Designing an antibody Fv against a PaaI family thioesterase

The target is a PaaI family thioesterase from Brevibacterium, possibly a single domain of it: MIRKYRPVHGGAHVVIAESLASLHSYFISGRPVVGVDLNATHVRAAKDGHVHATATLNHHGRTMINHEVRMTDDEGRLLSIVRITNMVLGAKR
The starting antibody Fv, with HC and LC each numbered sequentially from its first residue: VH: QVQLVQSGAEVRKPGASVTVSCKTSGYSFYLLVIVWVRQAPGQGLEWMGVIIPLLTKTYFAQKFKGRVTLTRDTSTSTVFMELSSLRSDDTAIYYCARFKYELDYGILIPRFDFWGQGTLVTVSS VL: DIVMTQSPLSLPVTPGEAASISCRSSQSLETPQGLNYLDWYLQKPGQSPQLLIYLASKLFTGVPHRFSGSGSGTEFTLKISRVEAEDVGVYYCMQTMDGPTFGQGTKVEIK

Modelled complex:
């Protein structure tokens, strides 16, 4: 999954990554979700140009969904890695 | 201020296809999520599906899988809904709406907060 | 699918009266965190639907405070404390707990 958007502040990377993961978790589960864990590692400041977000689904369980979002610049250099775990609310038993 | 402007009314014969456009403005197109809802004459509202441009993903109500295609044109900030193999009971007003999503204490909160003006599609022989 | 059932289907009102619309779901719309994934929409004559209330009780920006929502689980209510002429139209509840579905609508009109 590859996403492209305008450069933003570093803190906005985390917000965007959590929003992407949560939105994807909502639709693949078909149920409301809540973020229960978030970890971000920022390794490089964004420059002019676009930031590319690539979301990877690491785990899709009945109750827990885990994504990793890698954010890169136009040259493919890593800016941030964010890992998000969502819990499916009201999961079917 | 988010605005969703839809294409004009369409008339089609059974078996044809129709495409309705939804031009967006007033918000970053990359962050928009667009749902489609229809309303047959004198009837209630029926959710058809969603396009998530940021994820390049679409999801559909089971009733419409296989007949509805949702696409986008980022250069014009426009979303398209194509309904194929039209039948007379597909006569309806078709709406696009923004799927508003936000996180509150990590909880995703969805709602349809801004709607297009609607597009009448009439299917008749 | 979660079936949403509204009552009444037709509600004639006199301006200044209170109005109450019920919505029942075939499954609970409440999460363990106590949130209820239920919205209310108004479709005025000749217009697109507009959002009134989300999460059962949260008033959308710009909506007059005469509108209120309550309820939890499978039963929800929309109230209008003093109906005005501009409030005529069809009111829909919608759930977002498991693939969006709408109630059949309640037509509010001036008698």
């Amino acid at each position: 999954m590859i996403r492209k958007y305008r450069p933003v502040h570093g803190g906005a990377h985390v917000v965007i990554a959590e929003s992407l993961a949560s939105l994807h978790s909502y639709f693949i589960s078909g149920r409301p979700v809540v973020g229960v864990d978030l970890n971000a590692t920022h390794v490089r400041a964004a420059k002019d140009g676009h930031v590319h977000a690539t979301a990877t689904l690491n785990h899709h369980g009945r109750t827990m969904i885990n994504h990793e979002v890698r954010m890169t610049d136009d040259e493919g250099r890593l800016l941030s890695i964010v890992r998000i775990t969502n819990m499916v609310l009201g999961a079917k038993r | 201020q988010v605005q969703l402007v839809q294409s004009g009314a369409e008339v089609r014969k059974p078996g044809a296809s129709v495409t309705v456009s939804c031009k967006t403005s007033g918000y970053s197109f990359y962050l928009l999520v667009i749902v489609w809802v229809r309303q047959a004459p004198g009837q209630g509202l029926e959710w058809m599906g969603v396009i998530i441009p940021l994820l390049t993903k679409t999801y559909f109500a089971q009733k419409f899988k296989g007949r509805v295609t949702l696409t986008r044109d980022t250069s014009t900030s426009t979303v398209f809904m194509e309904l194929s193999s039209l039948r007379s009971d597909d006569t309806a007003i078709y709406y696009c709406a923004r799927f508003k999503y936000e996180l509150d204490y990590g909880i995703l909160i969805p709602r349809f907060d801004f709607w297009g003006q609607g597009t009448l599609v009439t299917v008749s022989s | 699918d979660i079936v949403m059932t509204q009552s009444p289907l037709s509600l004639p009102v006199t301006p200044g009266e209170a109005a109450s619309i019920s919505c029942r779901s075939s499954q609970s719309l409440e999460t363990p965190q106590g949130l209820n994934y239920l919205d209310w929409y108004l479709q005025k004559p000749g217009q697109s639907p507009q959002l009134l209330i989300y999460l059962a009780s949260k008033l959308f920006t710009g909506v007059p405070h005469r509108f209120s929502g309550s309820g939890s689980g499978t039963e929800f209510t929309l109230k209008i404390s003093r109906v005005e002429a501009e409030d005529v139209g069809v009111y829909y509840c919608m759930q977002t707990m498991d693939g969006p579905t709408f109630g059949q609508g309640t037509k509010v009109e001036i008698k």
All the structures and binding effects described here come from a computer model; none has been measured in the laboratory.

1. The starting design is the first template. What happens with glutamate in place of HC Leu31 (CDR-H1), proline in place of HC Leu54 (CDR-H2) and phenylalanine in place of HC Tyr101 (CDR-H3)? The candidate is predicted to bind better and becomes the template. Residue 31 has no steady target contact before or after. Leu54 sat against target Leu20, while Pro54 only grazes Met1, Ile2 and Leu20. Phe101 keeps Tyr101's contact with target Leu23 and adds Ser19, and the unchanged HC Leu55 now reaches Leu23 too. Losing a polar hydroxyl near Leu23 may help, but the three mutations are not separated.

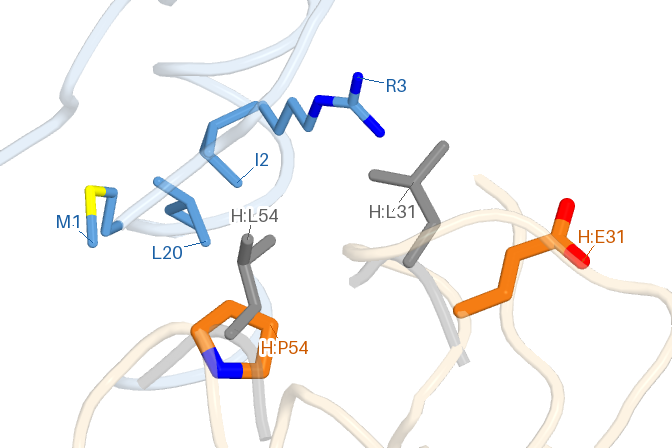
Proline in place of HC Leu54 and glutamate in place of HC Leu31 (old side chains gray, new ones orange), with target Met1, Ile2, Arg3 and Leu20 in blue. These views use one predicted model apiece and draw its polar contacts as dashes; the text counts only contacts that most of the models share.

2. Can larger or charged side chains be fitted at the rim, with phenylalanine in place of HC Val33 (CDR-H1), and glutamate in place of LC Ser28 and tryptophan in place of LC Glu30 (both CDR-L1)? This candidate is predicted to be severely damaging, and the template stays. In the template, Val33 lightly touches target Leu23, Ser28 is close to Ala91, and Glu30 forms a salt bridge and a backbone hydrogen bond with Lys92. Tryptophan has no charge to offer that lysine, which may be part of the cost. The model finds no arrangement it trusts for the candidate, so its new contacts cannot be read.

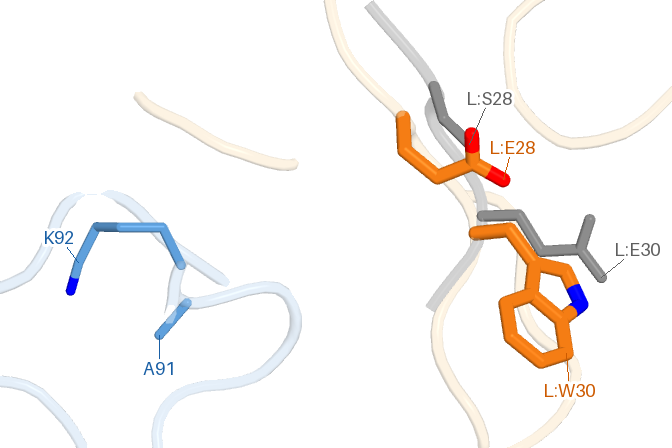
Tryptophan in place of LC Glu30 and glutamate in place of LC Ser28, with target Ala91 and Lys92.

3. How does the interface take tyrosine in place of HC Ile107 and HC Leu108 (CDR-H3), together with tryptophan in place of LC Thr96 (CDR-L3)? The modelled interaction gets much weaker, so the template is kept. Tyr107 still rests on target Val34. Tyr108, however, swaps Tyr26 for Glu18 and loses Leu108's backbone hydrogen bond with Val33. The neighbouring HC Gly106 loses its own backbone bond with Gly35, and LC residue 96 loses its backbone bond to Tyr26. The added bulk probably shifts the loops, though no single mutation can be blamed.

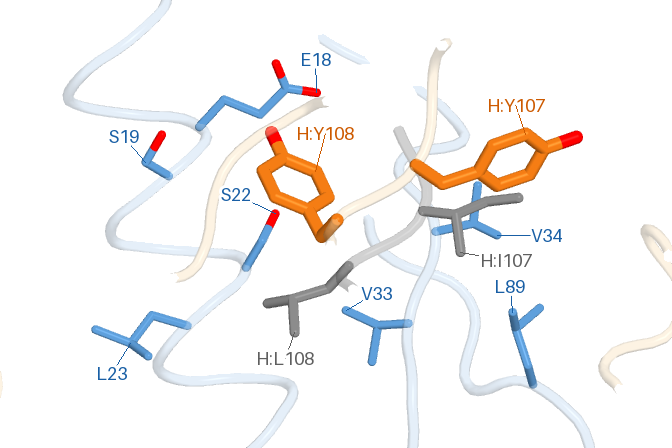
Tyrosine in place of HC Leu108 and HC Ile107, with target Glu18, Ser19, Ser22, Leu23, Val33, Val34 and Leu89.

4. What if only HC Leu108 changes, with phenylalanine in its place? It is a better predicted binder, and it becomes the new template. Leu108 lies in CDR-H3 against target Ser22 and Tyr26. Phe108 keeps both, adds Leu23 and Val33, and retains the backbone hydrogen bond with Val33. A larger, wholly nonpolar ring probably covers this greasy patch more fully. The gain comes despite the loss of a hydrogen bond from HC Tyr59 to target His24 and of LC Glu30's contacts with Lys92.

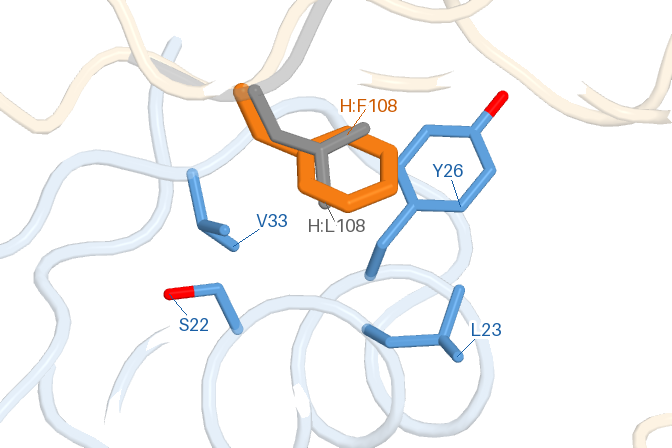
Phenylalanine in place of HC Leu108, with target Ser22, Leu23, Tyr26 and Val33.

5. Does it matter if leucine returns in place of HC Phe108, alongside serine in place of LC Pro32 (CDR-L1) and aspartate in place of LC Thr96 (CDR-L3)? The candidate ranks worse in the predictions, and the template remains. Leu108 gives up target Leu23 and Val33 as packing partners, though its backbone bond survives. Ser32 makes only light contacts, and Asp96 still hydrogen-bonds to Tyr26. The smaller side chain at 108 is a likely contributor, in line with the previous comparison, but the light-chain mutations may also matter.

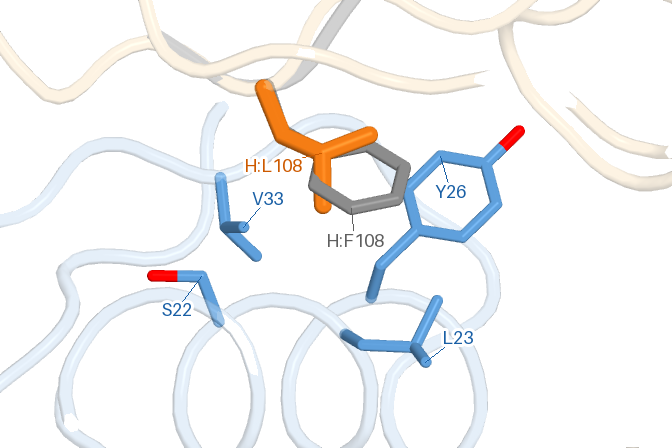
Leucine in place of HC Phe108, with target Ser22, Leu23, Tyr26 and Val33.

6. Is methionine in place of HC Phe99 (CDR-H3) an adequate greasy substitute? It is predicted to be damaging, and the template is unchanged. Phe99 lies against target Leu23, Tyr26 and Phe27, whereas Met99 keeps only Phe27. HC Val33 picks up Leu23, which evidently does not compensate. Since this is the only mutation, the lost aromatic ring is the probable reason: methionine is nonpolar too, but it has no flat face to lay against Tyr26 and Phe27.

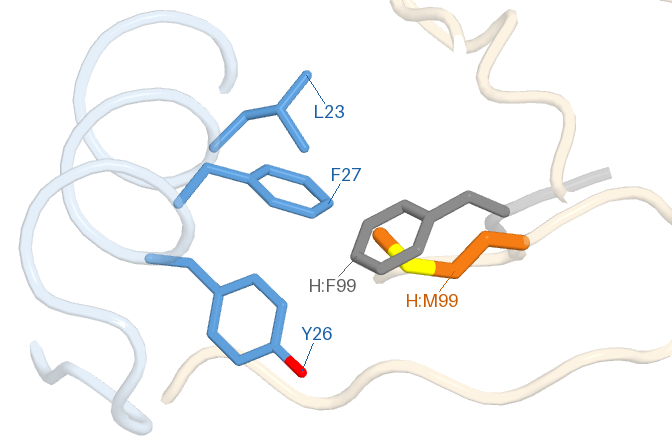
Methionine in place of HC Phe99, with target Leu23, Tyr26 and Phe27.

7. What about a charge at that same position, with lysine in place of HC Phe99, plus phenylalanine in place of HC Tyr59 (CDR-H2)? The candidate is a far poorer predicted binder, and the template holds. Tyr59 packs on target Phe27 and Ile28 in the template. The model gives no trustworthy pose for the candidate, so what replaces those contacts is unknown. Putting lysine's positive charge among Leu23, Tyr26 and Phe27 is a plausible cause, but the effect of Phe59 is not isolated.

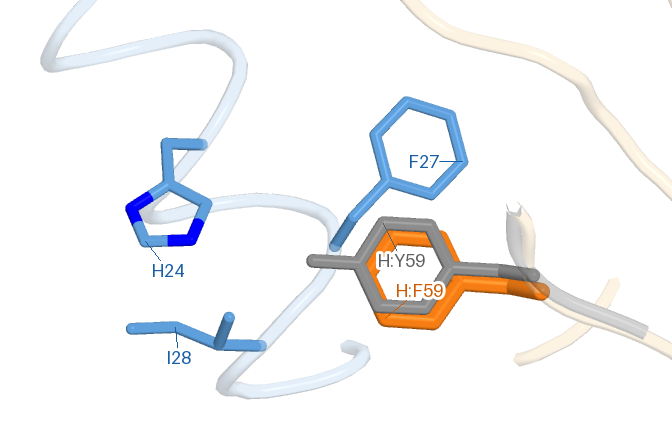
Phenylalanine in place of HC Tyr59, laid onto the earlier design's pose, with target His24, Phe27 and Ile28.

8. Could new aromatics in CDR-L3, tyrosine in place of LC Met97 and LC Asp98, go with alanine in place of HC Phe108? The modelled interaction becomes far weaker, and the template is retained. Ala108 merely brushes target Val33, losing the packing on Ser22, Leu23 and Tyr26 and the backbone bond. Tyr97 keeps Pro32 but not Arg31, and Tyr98 trades a salt bridge with Arg31 for contact with Gly30. The emptied space at 108 is probably costly, although the tyrosines may add to the damage.

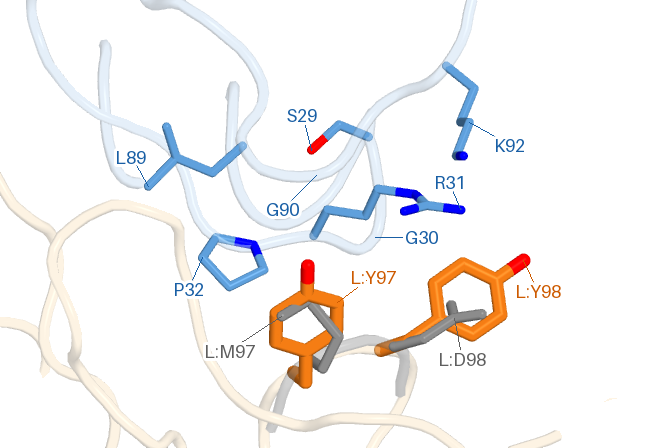
Tyrosine in place of LC Met97 and LC Asp98, with target Ser29, Gly30, Arg31, Pro32, Leu89, Gly90 and Lys92.

9. Are polar side chains acceptable at the light-chain edge, with asparagine in place of LC Thr31 (CDR-L1) and glutamine in place of LC Gly99 (CDR-L3)? The pair is predicted to bind worse, leaving the template as it was. Asn31 still packs on target Leu89, and Gln99 touches Gly30 as lightly as glycine did. The losses are at unchanged residues: LC Gln33 leaves Leu89, and LC Asp98 drops its salt bridge with Arg31. HC Phe29 and Tyr30 gain contacts elsewhere, so the contacts alone do not fully explain the result.

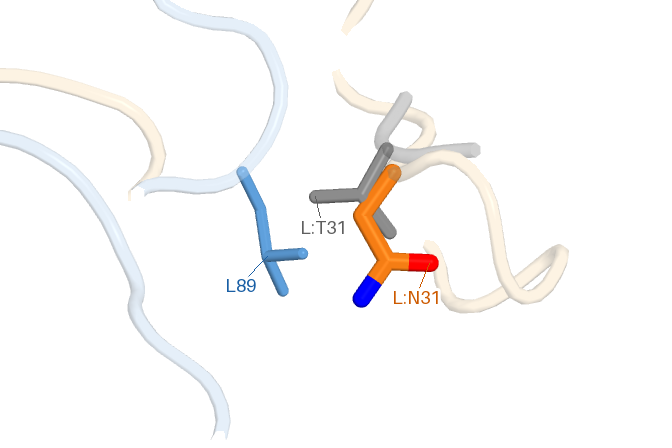
Asparagine in place of LC Thr31, with target Leu89.

10. What does tryptophan in place of LC Asp98 (CDR-L3) do by itself? It is predicted to be damaging, and the template stands. Asp98 forms a salt bridge with target Arg31; Trp98 packs on Phe27 and Gly30 instead. Two new contacts therefore accompany a worse prediction. Exchanging a negative charge beside arginine for a bulky neutral ring may be a poor bargain here.

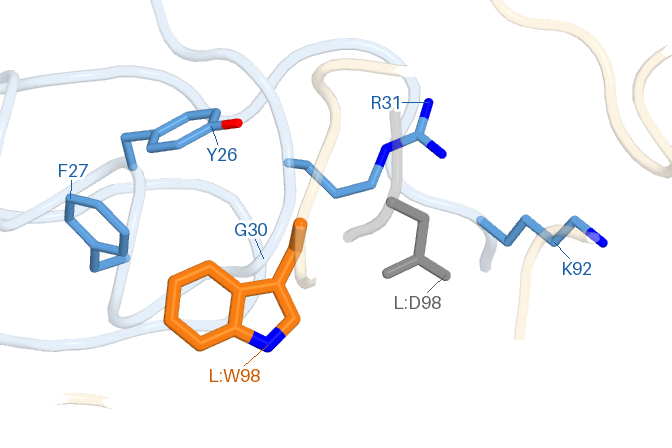
Tryptophan in place of LC Asp98, with target Tyr26, Phe27, Gly30, Arg31 and Lys92.

11. Do small greasy adjustments pay off, with isoleucine in place of HC Val33 (CDR-H1), valine in place of HC Ile52 (CDR-H2) and leucine in place of LC Thr31 (CDR-L1)? Together they rank worse in the predictions, so the template does not change. Ile33 packs more firmly on target Leu23, Val52 keeps Leu23 and Phe27, and Leu31 adds Pro32 to Leu89. Yet LC Gln33 loses Leu89, and LC Thr96 loses its backbone hydrogen bond to Tyr26. That lost bond may outweigh the local gains.

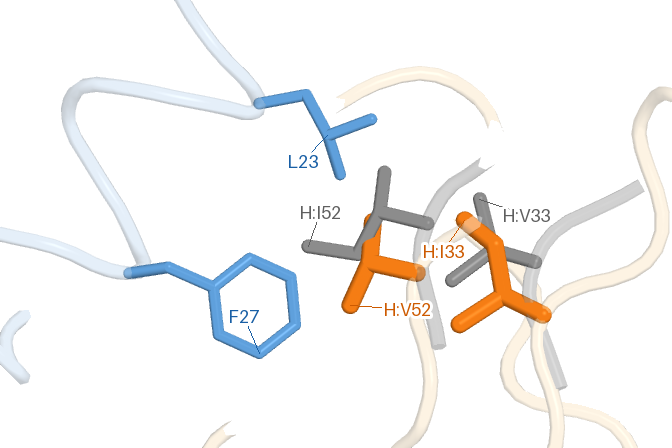
Valine in place of HC Ile52 and isoleucine in place of HC Val33, with target Leu23 and Phe27.

12. Will the heavy chain accept serine in place of HC Pro54 (CDR-H2) and isoleucine in place of HC Gly106 (CDR-H3)? The candidate is predicted to be severely damaging, and the template survives. Ser54 moves from a light touch on target Leu20 to packing on Arg3. Ile106 keeps glycine's backbone hydrogen bond with Gly35 and packs on Val34 and Gly35, but HC Ile107 loses Val34 and HC Leu103 loses Ser22. A bulky side chain where there was none may crowd its neighbours; the share due to Ser54 is unknown.

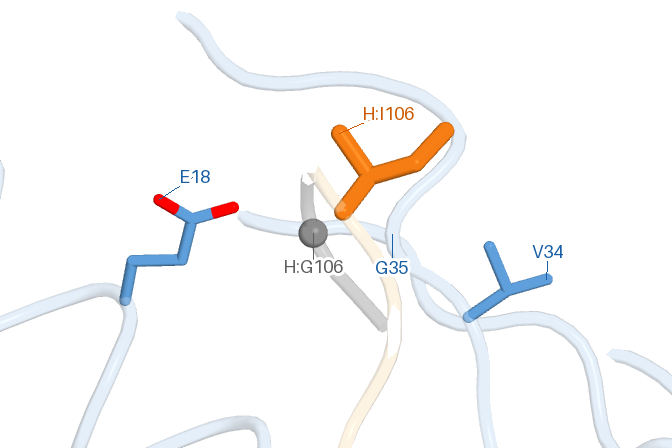
Isoleucine in place of HC Gly106, with target Glu18, Val34 and Gly35.

13. How do phenylalanine in place of LC Met97 and glycine in place of LC Asp98 work together in CDR-L3? They are predicted to be advantageous, and this candidate becomes the template. Phe97 keeps Met97's packing on target Arg31 and Pro32 and adds Gly90. Gly98 gives up the salt bridge with Arg31 and only skims Tyr26, Gly30 and Arg31. LC Thr31 gains Pro32, and LC Pro32 gains Leu89. The broader nonpolar contact probably repays the lost charge pair, though neither mutation is tested alone.

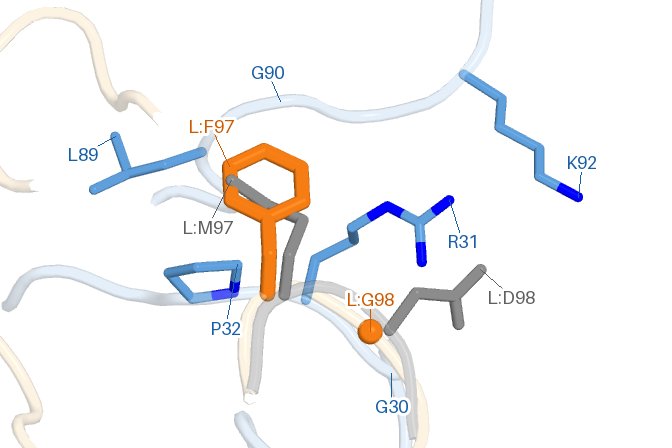
Phenylalanine in place of LC Met97 and glycine in place of LC Asp98, with target Gly30, Arg31, Pro32, Leu89, Gly90 and Lys92.

14. Can three conservative mutations be absorbed: valine in place of HC Ile52 (CDR-H2), leucine in place of HC Ile107 (CDR-H3) and phenylalanine in place of LC Tyr37 (CDR-L1)? The candidate is a poorer predicted binder, and the template is not replaced. Each new side chain keeps its predecessor's partners: target Leu23 and Phe27 for 52, Val34 for 107 and Pro32 for 37. Only HC Leu103's contact with Ser22 disappears. The contacts offer little explanation beyond that.

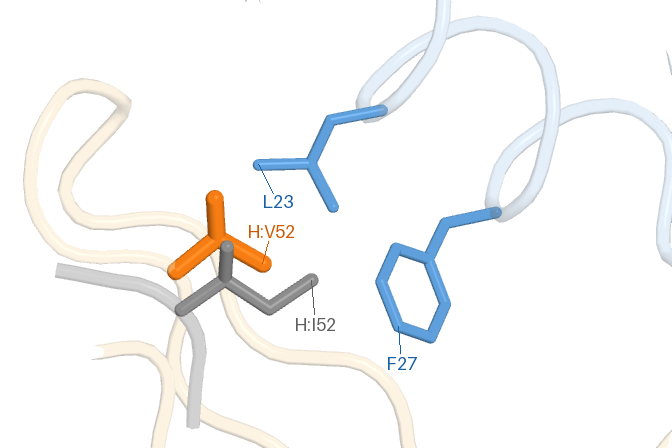
Valine in place of HC Ile52, with target Leu23 and Phe27.

15. What follows from arginine in place of HC Val33 (CDR-H1), with asparagine in place of HC Val50 and serine in place of HC Leu55 (both CDR-H2)? The modelled interaction gets far weaker, and the template keeps its place. There, Val50 packs on target Phe27 and Leu55 on Met1, Leu23 and His24. The candidate has no reliable pose, so its contacts are unknown. Polar and charged groups replacing three greasy ones facing a largely nonpolar surface is the likely problem, with the shares unresolved.

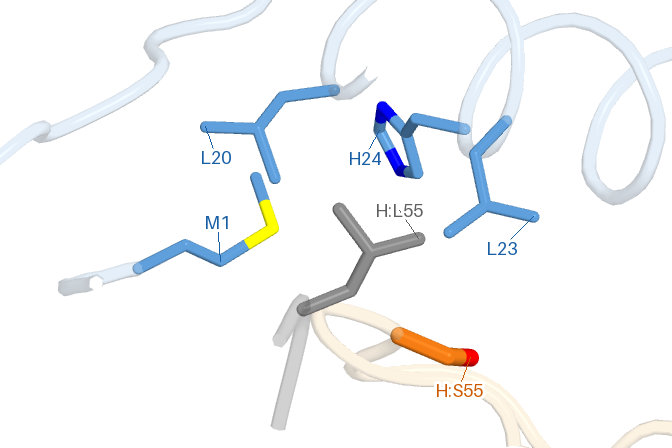
Serine in place of HC Leu55, laid onto the earlier design's pose, with target Met1, Leu20, Leu23 and His24.

The best design is the candidate from question 13, predicted to bind far better than the start. It carries HC Glu31, Pro54, Phe101 and Phe108, and LC Phe97 and Gly98: VH: QVQLVQSGAEVRKPGASVTVSCKTSGYSFYELVIVWVRQAPGQGLEWMGVIIPPLTKTYFAQKFKGRVTLTRDTSTSTVFMELSSLRSDDTAIYYCARFKFELDYGIFIPRFDFWGQGTLVTVSS VL: DIVMTQSPLSLPVTPGEAASISCRSSQSLETPQGLNYLDWYLQKPGQSPQLLIYLASKLFTGVPHRFSGSGSGTEFTLKISRVEAEDVGVYYCMQTFGGPTFGQGTKVEIK

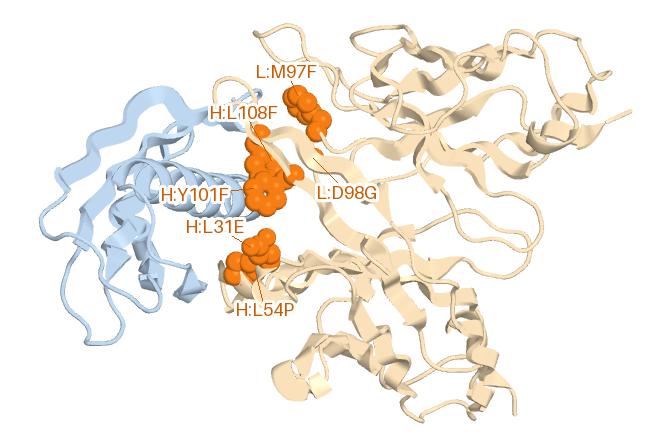
The whole final complex, target pale blue and binder pale orange, with the side chains that differ from the start as orange spheres.

What does this target want from a binder? The predictions favor a greasy heavy-chain surface against target Leu23, Tyr26 and Phe27. HC 99 and 108 carry much of it, and both favor phenylalanine: methionine at 99 and leucine at 108 each compare worse in single changes. HC 50, 52 and 55 supply aliphatic packing, and every candidate altering them loses, though always in combination. Beside them, HC Gly106 and residue 108 pair by backbone with target Gly35 and Val33, so bulk at 106 and tyrosine at 107 or 108 look risky. On the light chain, the predictions favor phenylalanine at 97 over Pro32 and Gly90, with a small residue at 98. The Arg31 salt bridge appears dispensable in that pairing, but tryptophan at 98 is unfavorable. LC Thr96 is best left able to keep its backbone bond to Tyr26. Above all, avoid placing charge or polarity against the Leu23 and Phe27 patch, and do not count new contacts as gains until the lost ones are weighed.